# Computational notebook: antibody designs against a YozE family protein

Target, YozE family protein from *Streptomyces*: MSEWLAAFAGESSAIGDLARDAAADPGWPQGPHELGVFREHVEDQGAVEAALEGLEQAWEQYEVWS

Starting antibody, heavy-chain and light-chain variable domains, each numbered sequentially: VH: DVKLVESGGGLVKLGGSLKLSCAASGFTVNNYIMSWVRQTPEKRLELVAVIMAGSIVTYYPDTVKGRFTISRDNAQNTLYLQMSSLKSEDTALYYCARRSRVNGILEEYWGQGTTLTVSS VL: DVVMTQTPLSLPVSLGDQASISCRSSQSVVDEDGNTNVHWYLQKPGQSPKLLIYKVSNRASGVPDRFSGSGSGTDFTLKISRVEAEDLGVYFCSQVRGLSMTFGGGTKLEIK

Predicted complex (target, then binder):
Amino acid sequence: MSEWLAAFAGESSAIGDLARDAAADPGWPQGPHELGVFREHVEDQGAVEAALEGLEQAWEQYEVWS
Amino acid sequence: DVKLVESGGGLVKLGGSLKLSCAASGFTVNNYIMSWVRQTPEKRLELVAVIMAGSIVTYYPDTVKGRFTISRDNAQNTLYLQMSSLKSEDTALYYCARRSRVNGILEEYWGQGTTLTVSS
Amino acid sequence: DVVMTQTPLSLPVSLGDQASISCRSSQSVVDEDGNTNVHWYLQKPGQSPKLLIYKVSNRASGVPDRFSGSGSGTDFTLKISRVEAEDLGVYFCSQVRGLSMTFGGGTKLEIK
Repeated sequence: MSEWLAAFAGESSAIGDLARDAAADPGWPQGPHELGVFREHVEDQGAVEAALEGLEQAWEQYEVWS
Repeated sequence: DVKLVESGGGLVKLGGSLKLSCAASGFTVNNYIMSWVRQTPEKRLELVAVIMAGSIVTYYPDTVKGRFTISRDNAQNTLYLQMSSLKSEDTALYYCARRSRVNGILEEYWGQGTTLTVSS
Repeated sequence: DVVMTQTPLSLPVSLGDQASISCRSSQSVVDEDGNTNVHWYLQKPGQSPKLLIYKVSNRASGVPDRFSGSGSGTDFTLKISRVEAEDLGVYFCSQVRGLSMTFGGGTKLEIK
């Protein structure tokens, strides 16, 4: 997920915003994780519904391609 | 029904350029991960480009990076592969493909392919 | 790049036989989230490749249960419990790491 997400860091979109936030976040989850771990992390940072939808879309593409 | 139809293949000289098209019907190209995969005369398969759904994010293997560009035209619902600086090893049958999840199950749709032959 | 090596290159069988095809990766294909992204394709004569098995062991839509996939680490196997005429063709394994995808060299399943 995290390696996947980094590819979007140059994109002007919700997924791109998430990629940039993750790259700048020293607390970003590391190692083997499921979507729920990433969702809980961004919720704890005060994420709004649009950011959560972006995370879910990024996860879906990661799972479909991978 | 989902359908993919590749076109634009042909005979091109070394160092030449060619643009392949993939006309899509039954779905909106921008909503799906789309790719180009080629099959060499030796029947080996190689991914040559992928573009993420609703995104400008792309990937190319080193063998084609800097020479090939994947793109889409949402108005025409068409995927493209622009190829330049063509080499003999680019001779292949080129497929476009859609990978998606439907009811929790992965599916892939492939076209029939279009042939590129690079001559010296 | 991850190299996928298939054995055998050609597998002659009689109809009704069990068939087993091996795929070995040059390095671990387990991603950072613990997913093993190994897939199998069948290309029947005159057709484009079709997804058969994804993520080691999951059958794609419409794939009969005589097809099964297994493996871990670097060693993966596709099995066909009873070969039918419609199963003949070339089988490819593949792996995905990040955005990158690589394929094995193929195994031709053919009649003895």

Structures and outcomes here are all computed: a structure prediction model's view of the interface, not a laboratory assay, decides how each design fares.

## 1. Heavy-chain Ile33 to Leu, Ser35 to Ala

Two edits in CDR-H1 change heavy-chain Ile33 to Leu and Ser35 to Ala. The design comes out behind in the prediction, so the starting antibody remains the template.

In the template, Ile33 packs against the target's Gln61, Val64 and Trp65, and Ser35 also rests on Trp65. Leu33 keeps Val64 and Trp65 but loses Gln61, while Ala35 has no lasting contact. Elsewhere, heavy-chain Arg101 loses its salt bridge with target Glu60. Ala is smaller than Ser, which may be why it no longer reaches Trp65. The two edits are not separated.

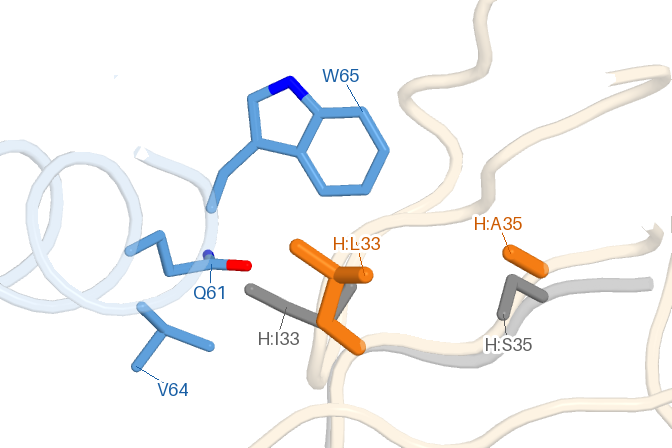
Heavy-chain Ile33 to Leu and Ser35 to Ala in close-up, old side chains gray, new ones orange, and target Gln61, Val64 and Trp65 blue. Dashes in these pictures mark polar contacts in a single prediction; a bond that most other predictions lack is treated as absent in the text.

## 2. Heavy-chain Ile33 to Phe, Gly54 to Arg; light-chain Glu32 to Arg

This design combines heavy-chain Ile33 to Phe (CDR-H1) and Gly54 to Arg (CDR-H2) with light-chain Glu32 to Arg (CDR-L1). Predicted binding is sharply reduced, and the template stays as it was.

Light-chain Glu32 hydrogen-bonds to the backbone of target Met1, Ser2 and Glu3, although its negative charge sits close to that of Glu3. Heavy-chain Gly54 makes no steady contact. The model cannot place the edited antibody reliably, so its new contacts cannot be read. Arg32 would swap a like charge for an opposite one near Glu3, yet the design falls; the contacts do not explain why, and no single edit can be blamed.

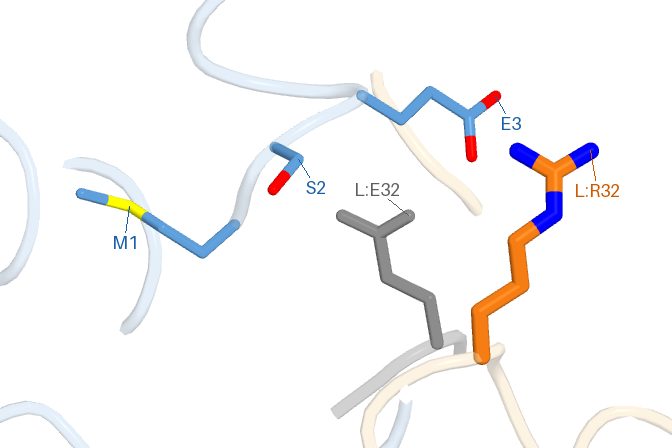
Light-chain Glu32 to Arg, laid onto the earlier design's pose, with target Met1, Ser2 and Glu3.

## 3. Heavy-chain Ala53 to Gly, Arg99 to Glu; light-chain Val96 to Leu

The edits are heavy-chain Ala53 to Gly (CDR-H2), heavy-chain Arg99 to Glu (CDR-H3) and light-chain Val96 to Leu (CDR-L3). Together they are predicted to diminish binding greatly, and the template is unchanged.

Before the edits, the Arg99 side chain packs on target Val64 and Trp65 and hydrogen-bonds to the backbone of both. Ala53 offers a backbone hydrogen bond to Gln61, and Val96 packs on Trp65 and Ser66. No trustworthy pose emerges for the new design. Reversing the charge at position 99, beside an acidic stretch of the target, is a plausible contributor, but the three edits arrive together.

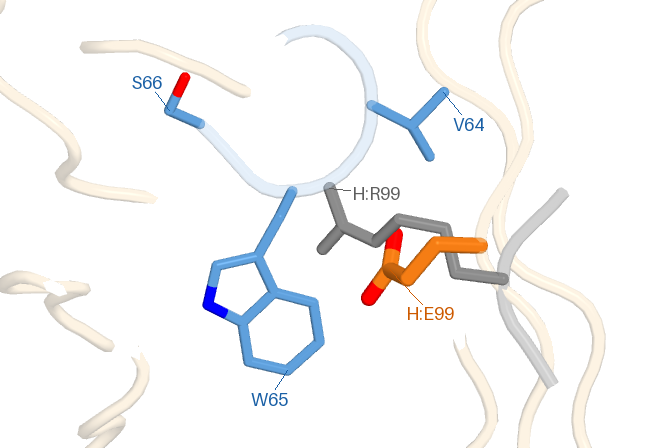
Heavy-chain Arg99 to Glu, with target Val64, Trp65 and Ser66.

## 4. Heavy-chain Ser35 to Arg, Ala53 to Gly; light-chain Gly98 to Asp

Here heavy-chain Ser35 becomes Arg, heavy-chain Ala53 becomes Gly and light-chain Gly98 becomes Asp. The design falls far behind in the prediction; the template carries on.

Ser35 is a small residue packed on target Trp65, and Gly98, in CDR-L3, only grazes Trp4, Trp65 and Ser66. The predicted placement is again too uncertain to show what replaces these contacts. A long, charged Arg may fit poorly where a small Ser meets an aromatic ring, though this design cannot isolate that effect.

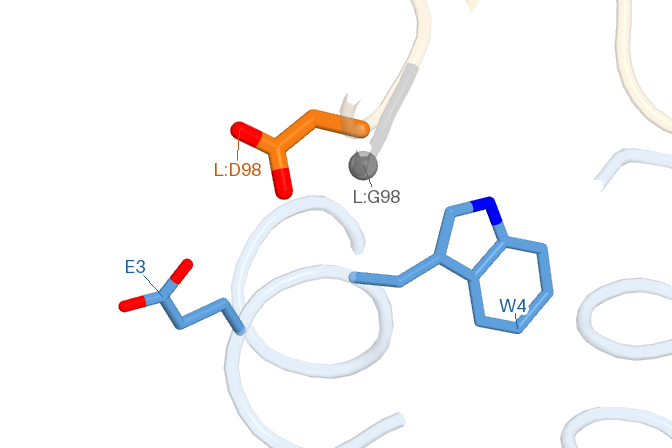
Light-chain Gly98 to Asp, with target Glu3 and Trp4.

## 5. Heavy-chain Ile56 to Thr; light-chain Glu32 to Asp

Heavy-chain Ile56 in CDR-H2 is edited to Thr, and light-chain Glu32 in CDR-L1 to Asp. Predicted binding is essentially unchanged, and the template is kept.

Ile56 packs on target Glu11 and bonds to it through its backbone. Thr56 keeps the backbone bond and exchanges the packing for a side-chain hydrogen bond. Asp32 still reaches the backbone of Met1 and Glu3 but gives up Ser2, and it remains a like charge beside Glu3. These modest exchanges may roughly cancel.

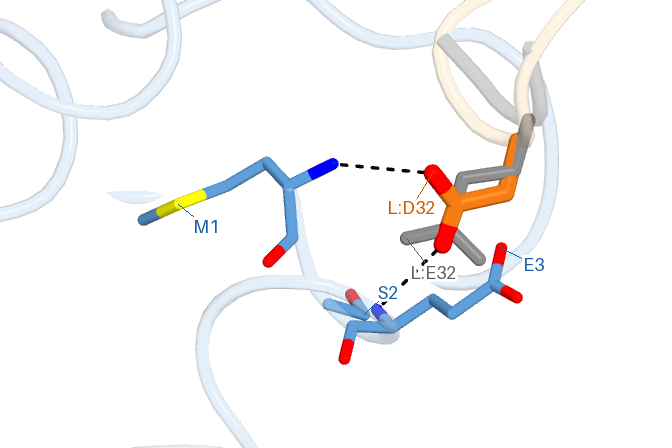
Light-chain Glu32 to Asp, with target Met1, Ser2 and Glu3.

## 6. Light-chain Glu32 to Asp, Asp33 to Asn

Both edits lie in CDR-L1: light-chain Glu32 to Asp again, now with Asp33 to Asn. This design comes out ahead in the prediction and becomes the new template.

Asp32 holds the backbone of target Glu3 and packs on that residue, while losing Met1 and Ser2. Asp33 had touched Met1 and Tyr62; Asn33 instead packs on Trp59 and Tyr62 and keeps its hydrogen bond to Tyr62. Removing a negative charge facing an acidic target may help, although the gain belongs to the pair.

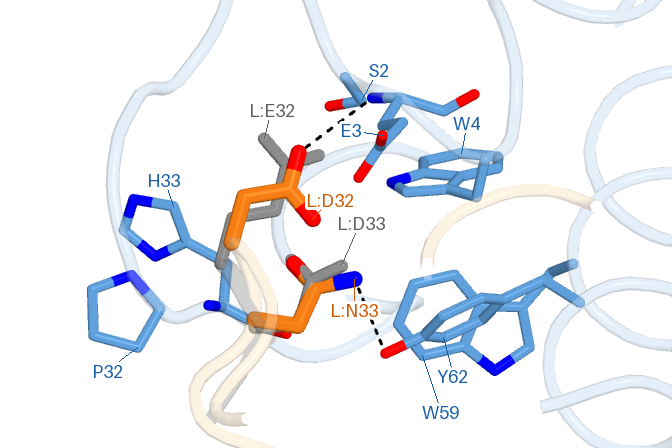
Light-chain Glu32 to Asp and Asp33 to Asn, with target Ser2, Glu3, Trp4, Pro32, His33, Trp59 and Tyr62.

## 7. Light-chain Asp31 to Thr, Asp32 to Gly

The next edits, also in CDR-L1, turn light-chain Asp31 into Thr and Asp32 into Gly. Predicted binding is reduced, so the template from design 6 is retained.

Asp31 hydrogen-bonds to target Tyr62 and packs on it; Thr31 makes no steady contact. Asp32 bonds to the backbone of Glu3, whereas Gly32 merely grazes His33. Gly has no side chain with which to replace that bond, a likely part of the loss. Light-chain Asn33 also loses its bond to Tyr62, and heavy-chain Arg101 its salt bridges with Glu60 and Glu63.

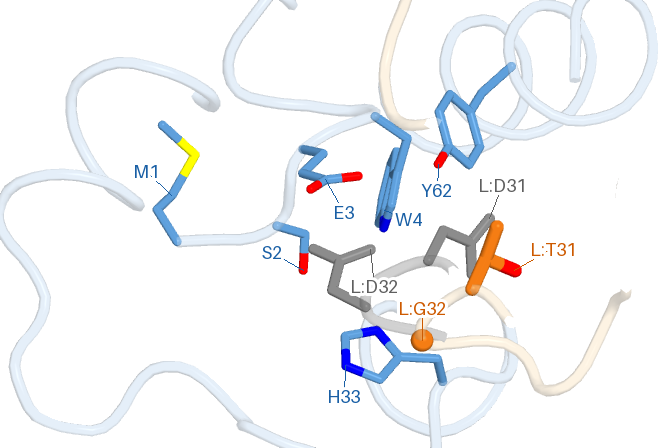
Light-chain Asp31 to Thr and Asp32 to Gly, with target Met1, Ser2, Glu3, Trp4, His33 and Tyr62.

## 8. Heavy-chain Arg99 to Phe; light-chain Met101 to Tyr

Heavy-chain Arg99 in CDR-H3 is edited to Phe, and light-chain Met101 in CDR-L3 to Tyr. The pair is predicted to diminish binding severely, and the template does not move.

Phe99 still packs on target Trp65 but loses Val64 and both of Arg99's hydrogen bonds to the target backbone. Tyr101 packs on Trp65 just as Met101 did. A nonpolar Phe side chain cannot supply Arg's hydrogen bonds, which may account for some of the drop. Light-chain Lys55 also loses its bond to the backbone of Glu63.

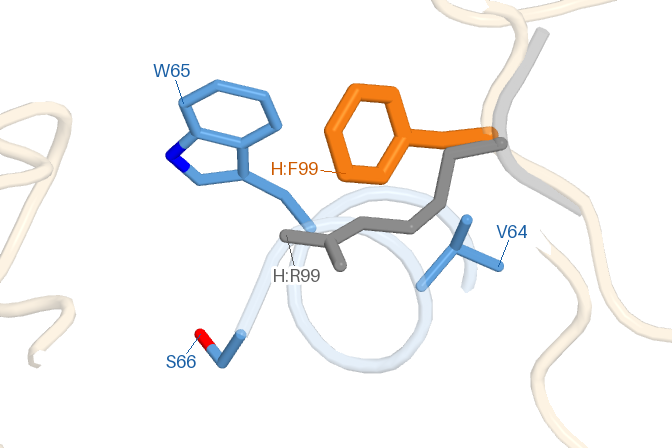
Heavy-chain Arg99 to Phe, with target Val64, Trp65 and Ser66.

## 9. Heavy-chain Ile56 to Ser; light-chain Asn35 to Arg

This design edits heavy-chain Ile56 to Ser in CDR-H2 and light-chain Asn35 to Arg in CDR-L1. Predicted binding is improved, and the design takes over as the template.

Ser56 only brushes target Glu11, giving up Ile56's packing and backbone bond. On the light chain, Asn35 had a hydrogen bond to Tyr62; Arg35 packs on Tyr62 and forms salt bridges with Glu34 and Glu63. Opposite charges offer a reasonable explanation for the gain, though the edits are not tested apart.

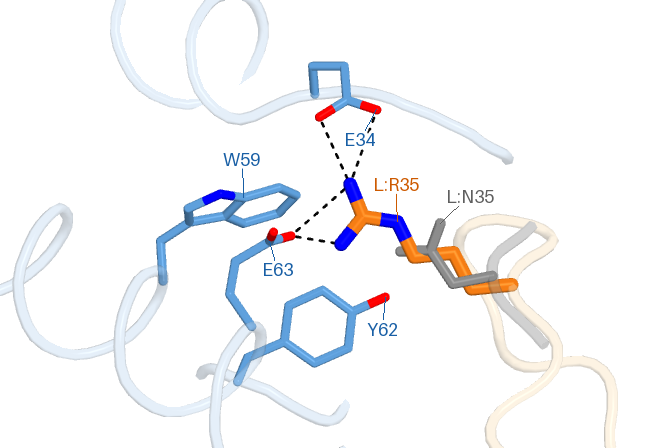
Light-chain Asn35 to Arg, with target Glu34, Trp59, Tyr62 and Glu63.

## 10. Heavy-chain Ser55 to Ile; light-chain Val96 to Ile, Gly98 to Val

Three edits enter together: heavy-chain Ser55 to Ile in CDR-H2, and light-chain Val96 to Ile and Gly98 to Val in CDR-L3. The result is a predicted boost to binding, and this design is the template from here.

Ser55 had only grazed the target; Ile55 packs on Phe8. Ile96 preserves Val96's packing on Trp65 and Ser66. Val98 packs on Glu3 and Trp4 and adds a backbone hydrogen bond to Trp65, while light-chain Leu99 loses its own. Larger nonpolar side chains probably suit these target surfaces, but the credit is shared.

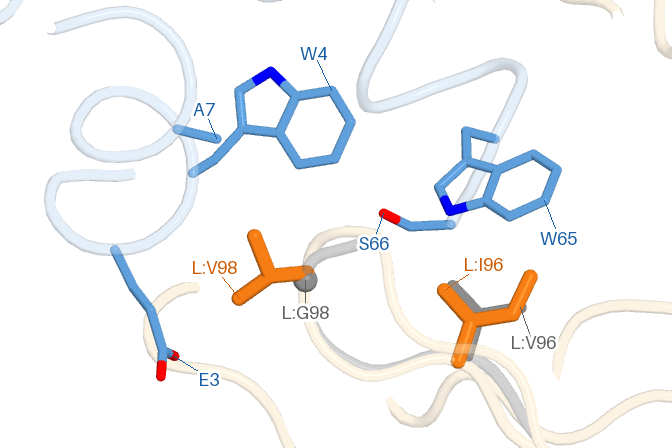
Light-chain Val96 to Ile and Gly98 to Val, with target Glu3, Trp4, Ala7, Trp65 and Ser66.

## 11. Heavy-chain Ala53 to His, Ile55 to Leu, Ser100 to Tyr

All three edits are on the heavy chain: Ala53 to His and Ile55 to Leu in CDR-H2, and Ser100 to Tyr in CDR-H3. The design drops far behind in the prediction, leaving the template in place.

His53 retains the backbone bond to target Gln61 and adds packing there. Leu55 packs on Phe8, Glu11 and Ile15, and Tyr100 grazes Val64 as Ser100 did. Heavy-chain Met52 loses Trp4, and light-chain Asp32 its bond to the backbone of Met1. Those losses do not clearly explain so large a fall, especially beside the new contacts.

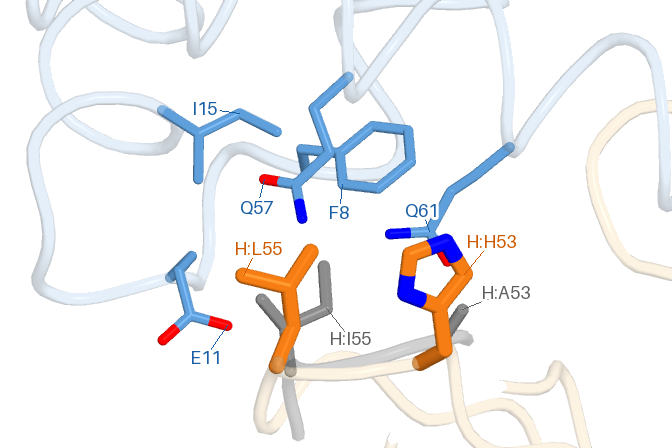
Heavy-chain Ala53 to His and Ile55 to Leu, with target Phe8, Glu11, Ile15, Gln57 and Gln61.

## 12. Heavy-chain Ile33 to Val, Arg101 to Pro

Heavy-chain Ile33 in CDR-H1 becomes Val, and Arg101 in CDR-H3 becomes Pro. Predicted binding is heavily reduced; the template holds.

Val33 keeps target Trp65 but loses Gln61 and Val64. Pro101 packs on Val64, replacing Arg101's salt bridge with Glu60 and packing on Glu63. Heavy-chain Arg99 and Leu106 both lose their packing on Val64. Val is smaller than Ile, which may explain its narrower reach, but the edits cannot be ranked against each other.

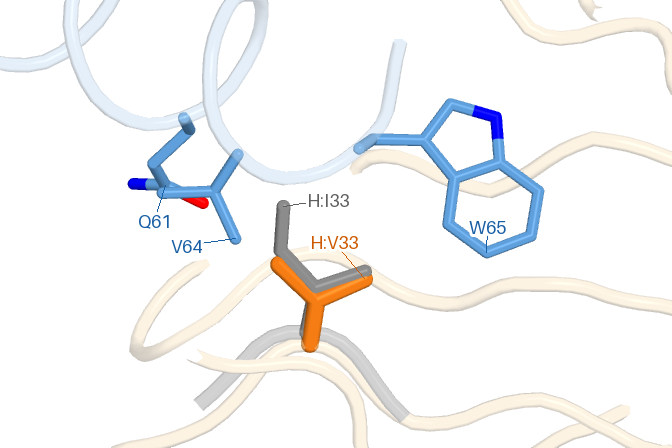
Heavy-chain Ile33 to Val, with target Gln61, Val64 and Trp65.

## 13. Heavy-chain Leu106 to Ile; light-chain Asn33 to Ser

The edits are heavy-chain Leu106 to Ile in CDR-H3 and light-chain Asn33 to Ser in CDR-L1. The prediction shows about the same binding, and the template remains.

Ile106 packs on target Val64 exactly as Leu106 does, as might be expected of two nonpolar side chains of equal size. Ser33 keeps the bond to the backbone of Met1 and packing on Tyr62, but drops the hydrogen bond to Tyr62 and the packing on Met1 and His33.

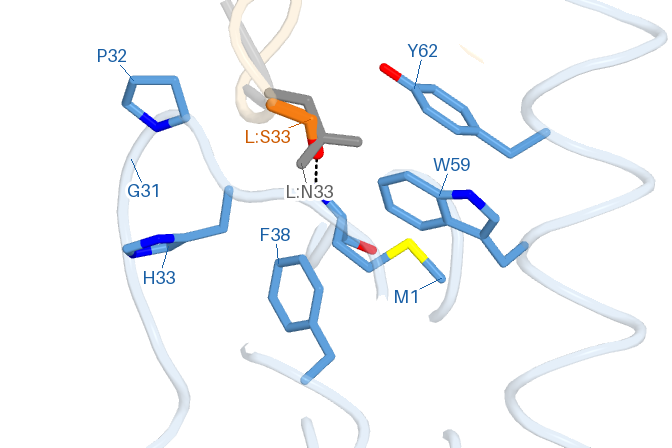
Light-chain Asn33 to Ser, with target Met1, Gly31, Pro32, His33, Phe38, Trp59 and Tyr62.

## 14. Heavy-chain Arg101 to Ile; light-chain Asn33 to Val, Val98 to Ala

Heavy-chain Arg101 is edited to Ile, light-chain Asn33 to Val and light-chain Val98 to Ala. Predicted binding again stays level, with no change of template.

Ile101 exchanges a salt bridge with target Glu60 for packing on Glu63 and Val64. Val33 gives up its hydrogen bonds and packs on Trp4, Trp59 and Tyr62. Ala98 only grazes Glu3, losing Trp4 and the backbone bond to Trp65. New nonpolar packing may offset the lost polar contacts, but the combination could hide opposing effects.

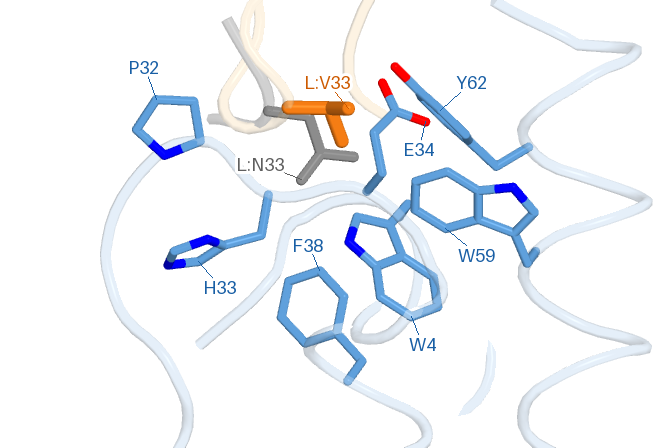
Light-chain Asn33 to Val, with target Trp4, Pro32, His33, Glu34, Phe38, Trp59 and Tyr62.

## 15. Heavy-chain Val57 to Pro, Leu106 to Tyr; light-chain Leu99 to Arg

This design edits heavy-chain Val57 to Pro, heavy-chain Leu106 to Tyr and light-chain Leu99 to Arg. It is predicted to bind far less well than the template, which is kept.

Pro57 maintains packing on target Phe8 and Glu11. Tyr106 packs on Glu63 and Val64 and gains a hydrogen bond to the backbone of Glu63. Arg99 on the light chain, however, loses Leu99's packing on Trp4 and only grazes Ala7. Replacing a nonpolar side chain with a charged one may weaken this patch, but the cause remains shared among three edits.

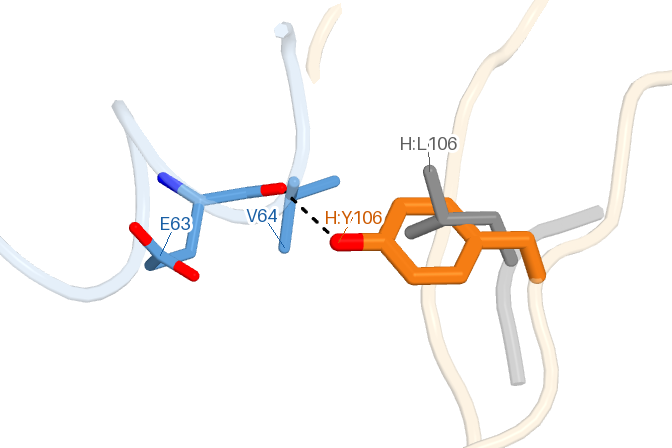
Heavy-chain Leu106 to Tyr, with target Glu63 and Val64.

## Overall best

Design 10 is the overall best, with predicted binding far ahead of the starting antibody. Its modelled interface earns only moderate confidence.

Final antibody, heavy-chain and light-chain variable domains: VH: DVKLVESGGGLVKLGGSLKLSCAASGFTVNNYIMSWVRQTPEKRLELVAVIMAGISVTYYPDTVKGRFTISRDNAQNTLYLQMSSLKSEDTALYYCARRSRVNGILEEYWGQGTTLTVSS VL: DVVMTQTPLSLPVSLGDQASISCRSSQSVVDDNGRTNVHWYLQKPGQSPKLLIYKVSNRASGVPDRFSGSGSGTDFTLKISRVEAEDLGVYFCSQIRVLSMTFGGGTKLEIK

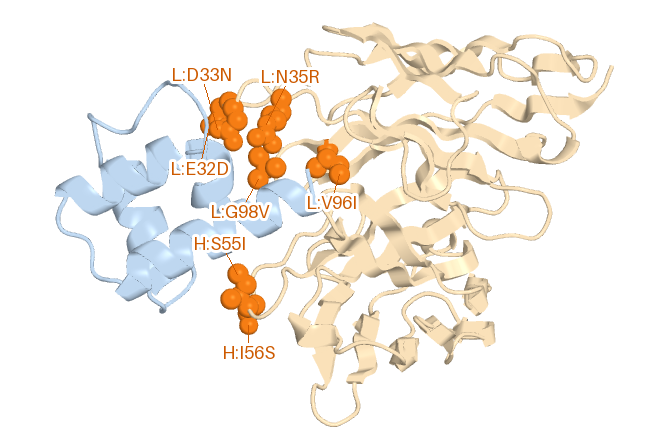
The whole final complex, target pale blue and antibody pale orange, with side chains that differ from the start as orange spheres.

## What this target wants from a binder

The predictions favor nonpolar packing around target Trp4, Phe8, Val64 and Trp65, bordered by polar and positively charged contacts to the acidic surface.

On the heavy chain, keep Arg99: it packs and hydrogen-bonds at Val64 and Trp65, and the designs with Glu or Phe there both fall sharply. Ile33 is the safest choice at its position, since Leu, Phe and Val all appear in weaker designs, though never alone. Position 106 accepts Leu or Ile. Position 101 can apparently trade Arg for Ile, while the design with Pro fares badly. Ile55 belongs to the best design, and position 56 does not seem to need a nonpolar side chain.

On the light chain, favor Asp31 and Asp32 for their contacts with Tyr62 and the target's first residues. A neutral residue suits position 33, where Asn, Ser and Val all appear in designs that hold up. Arg35 is favored beside Glu63. Ile96, Val98 and Leu99 supply nonpolar packing, with Ala98 tolerated in one combination.

Avoid a negative charge at heavy-chain position 99, and be wary of charge at heavy-chain position 35 or light-chain positions 98 and 99. Changes at heavy-chain Ala53 also deserve caution: Gly and His appear only in sharply weaker designs, always with other edits. Most of these lessons come from combined edits, so single changes would be the clearest next test.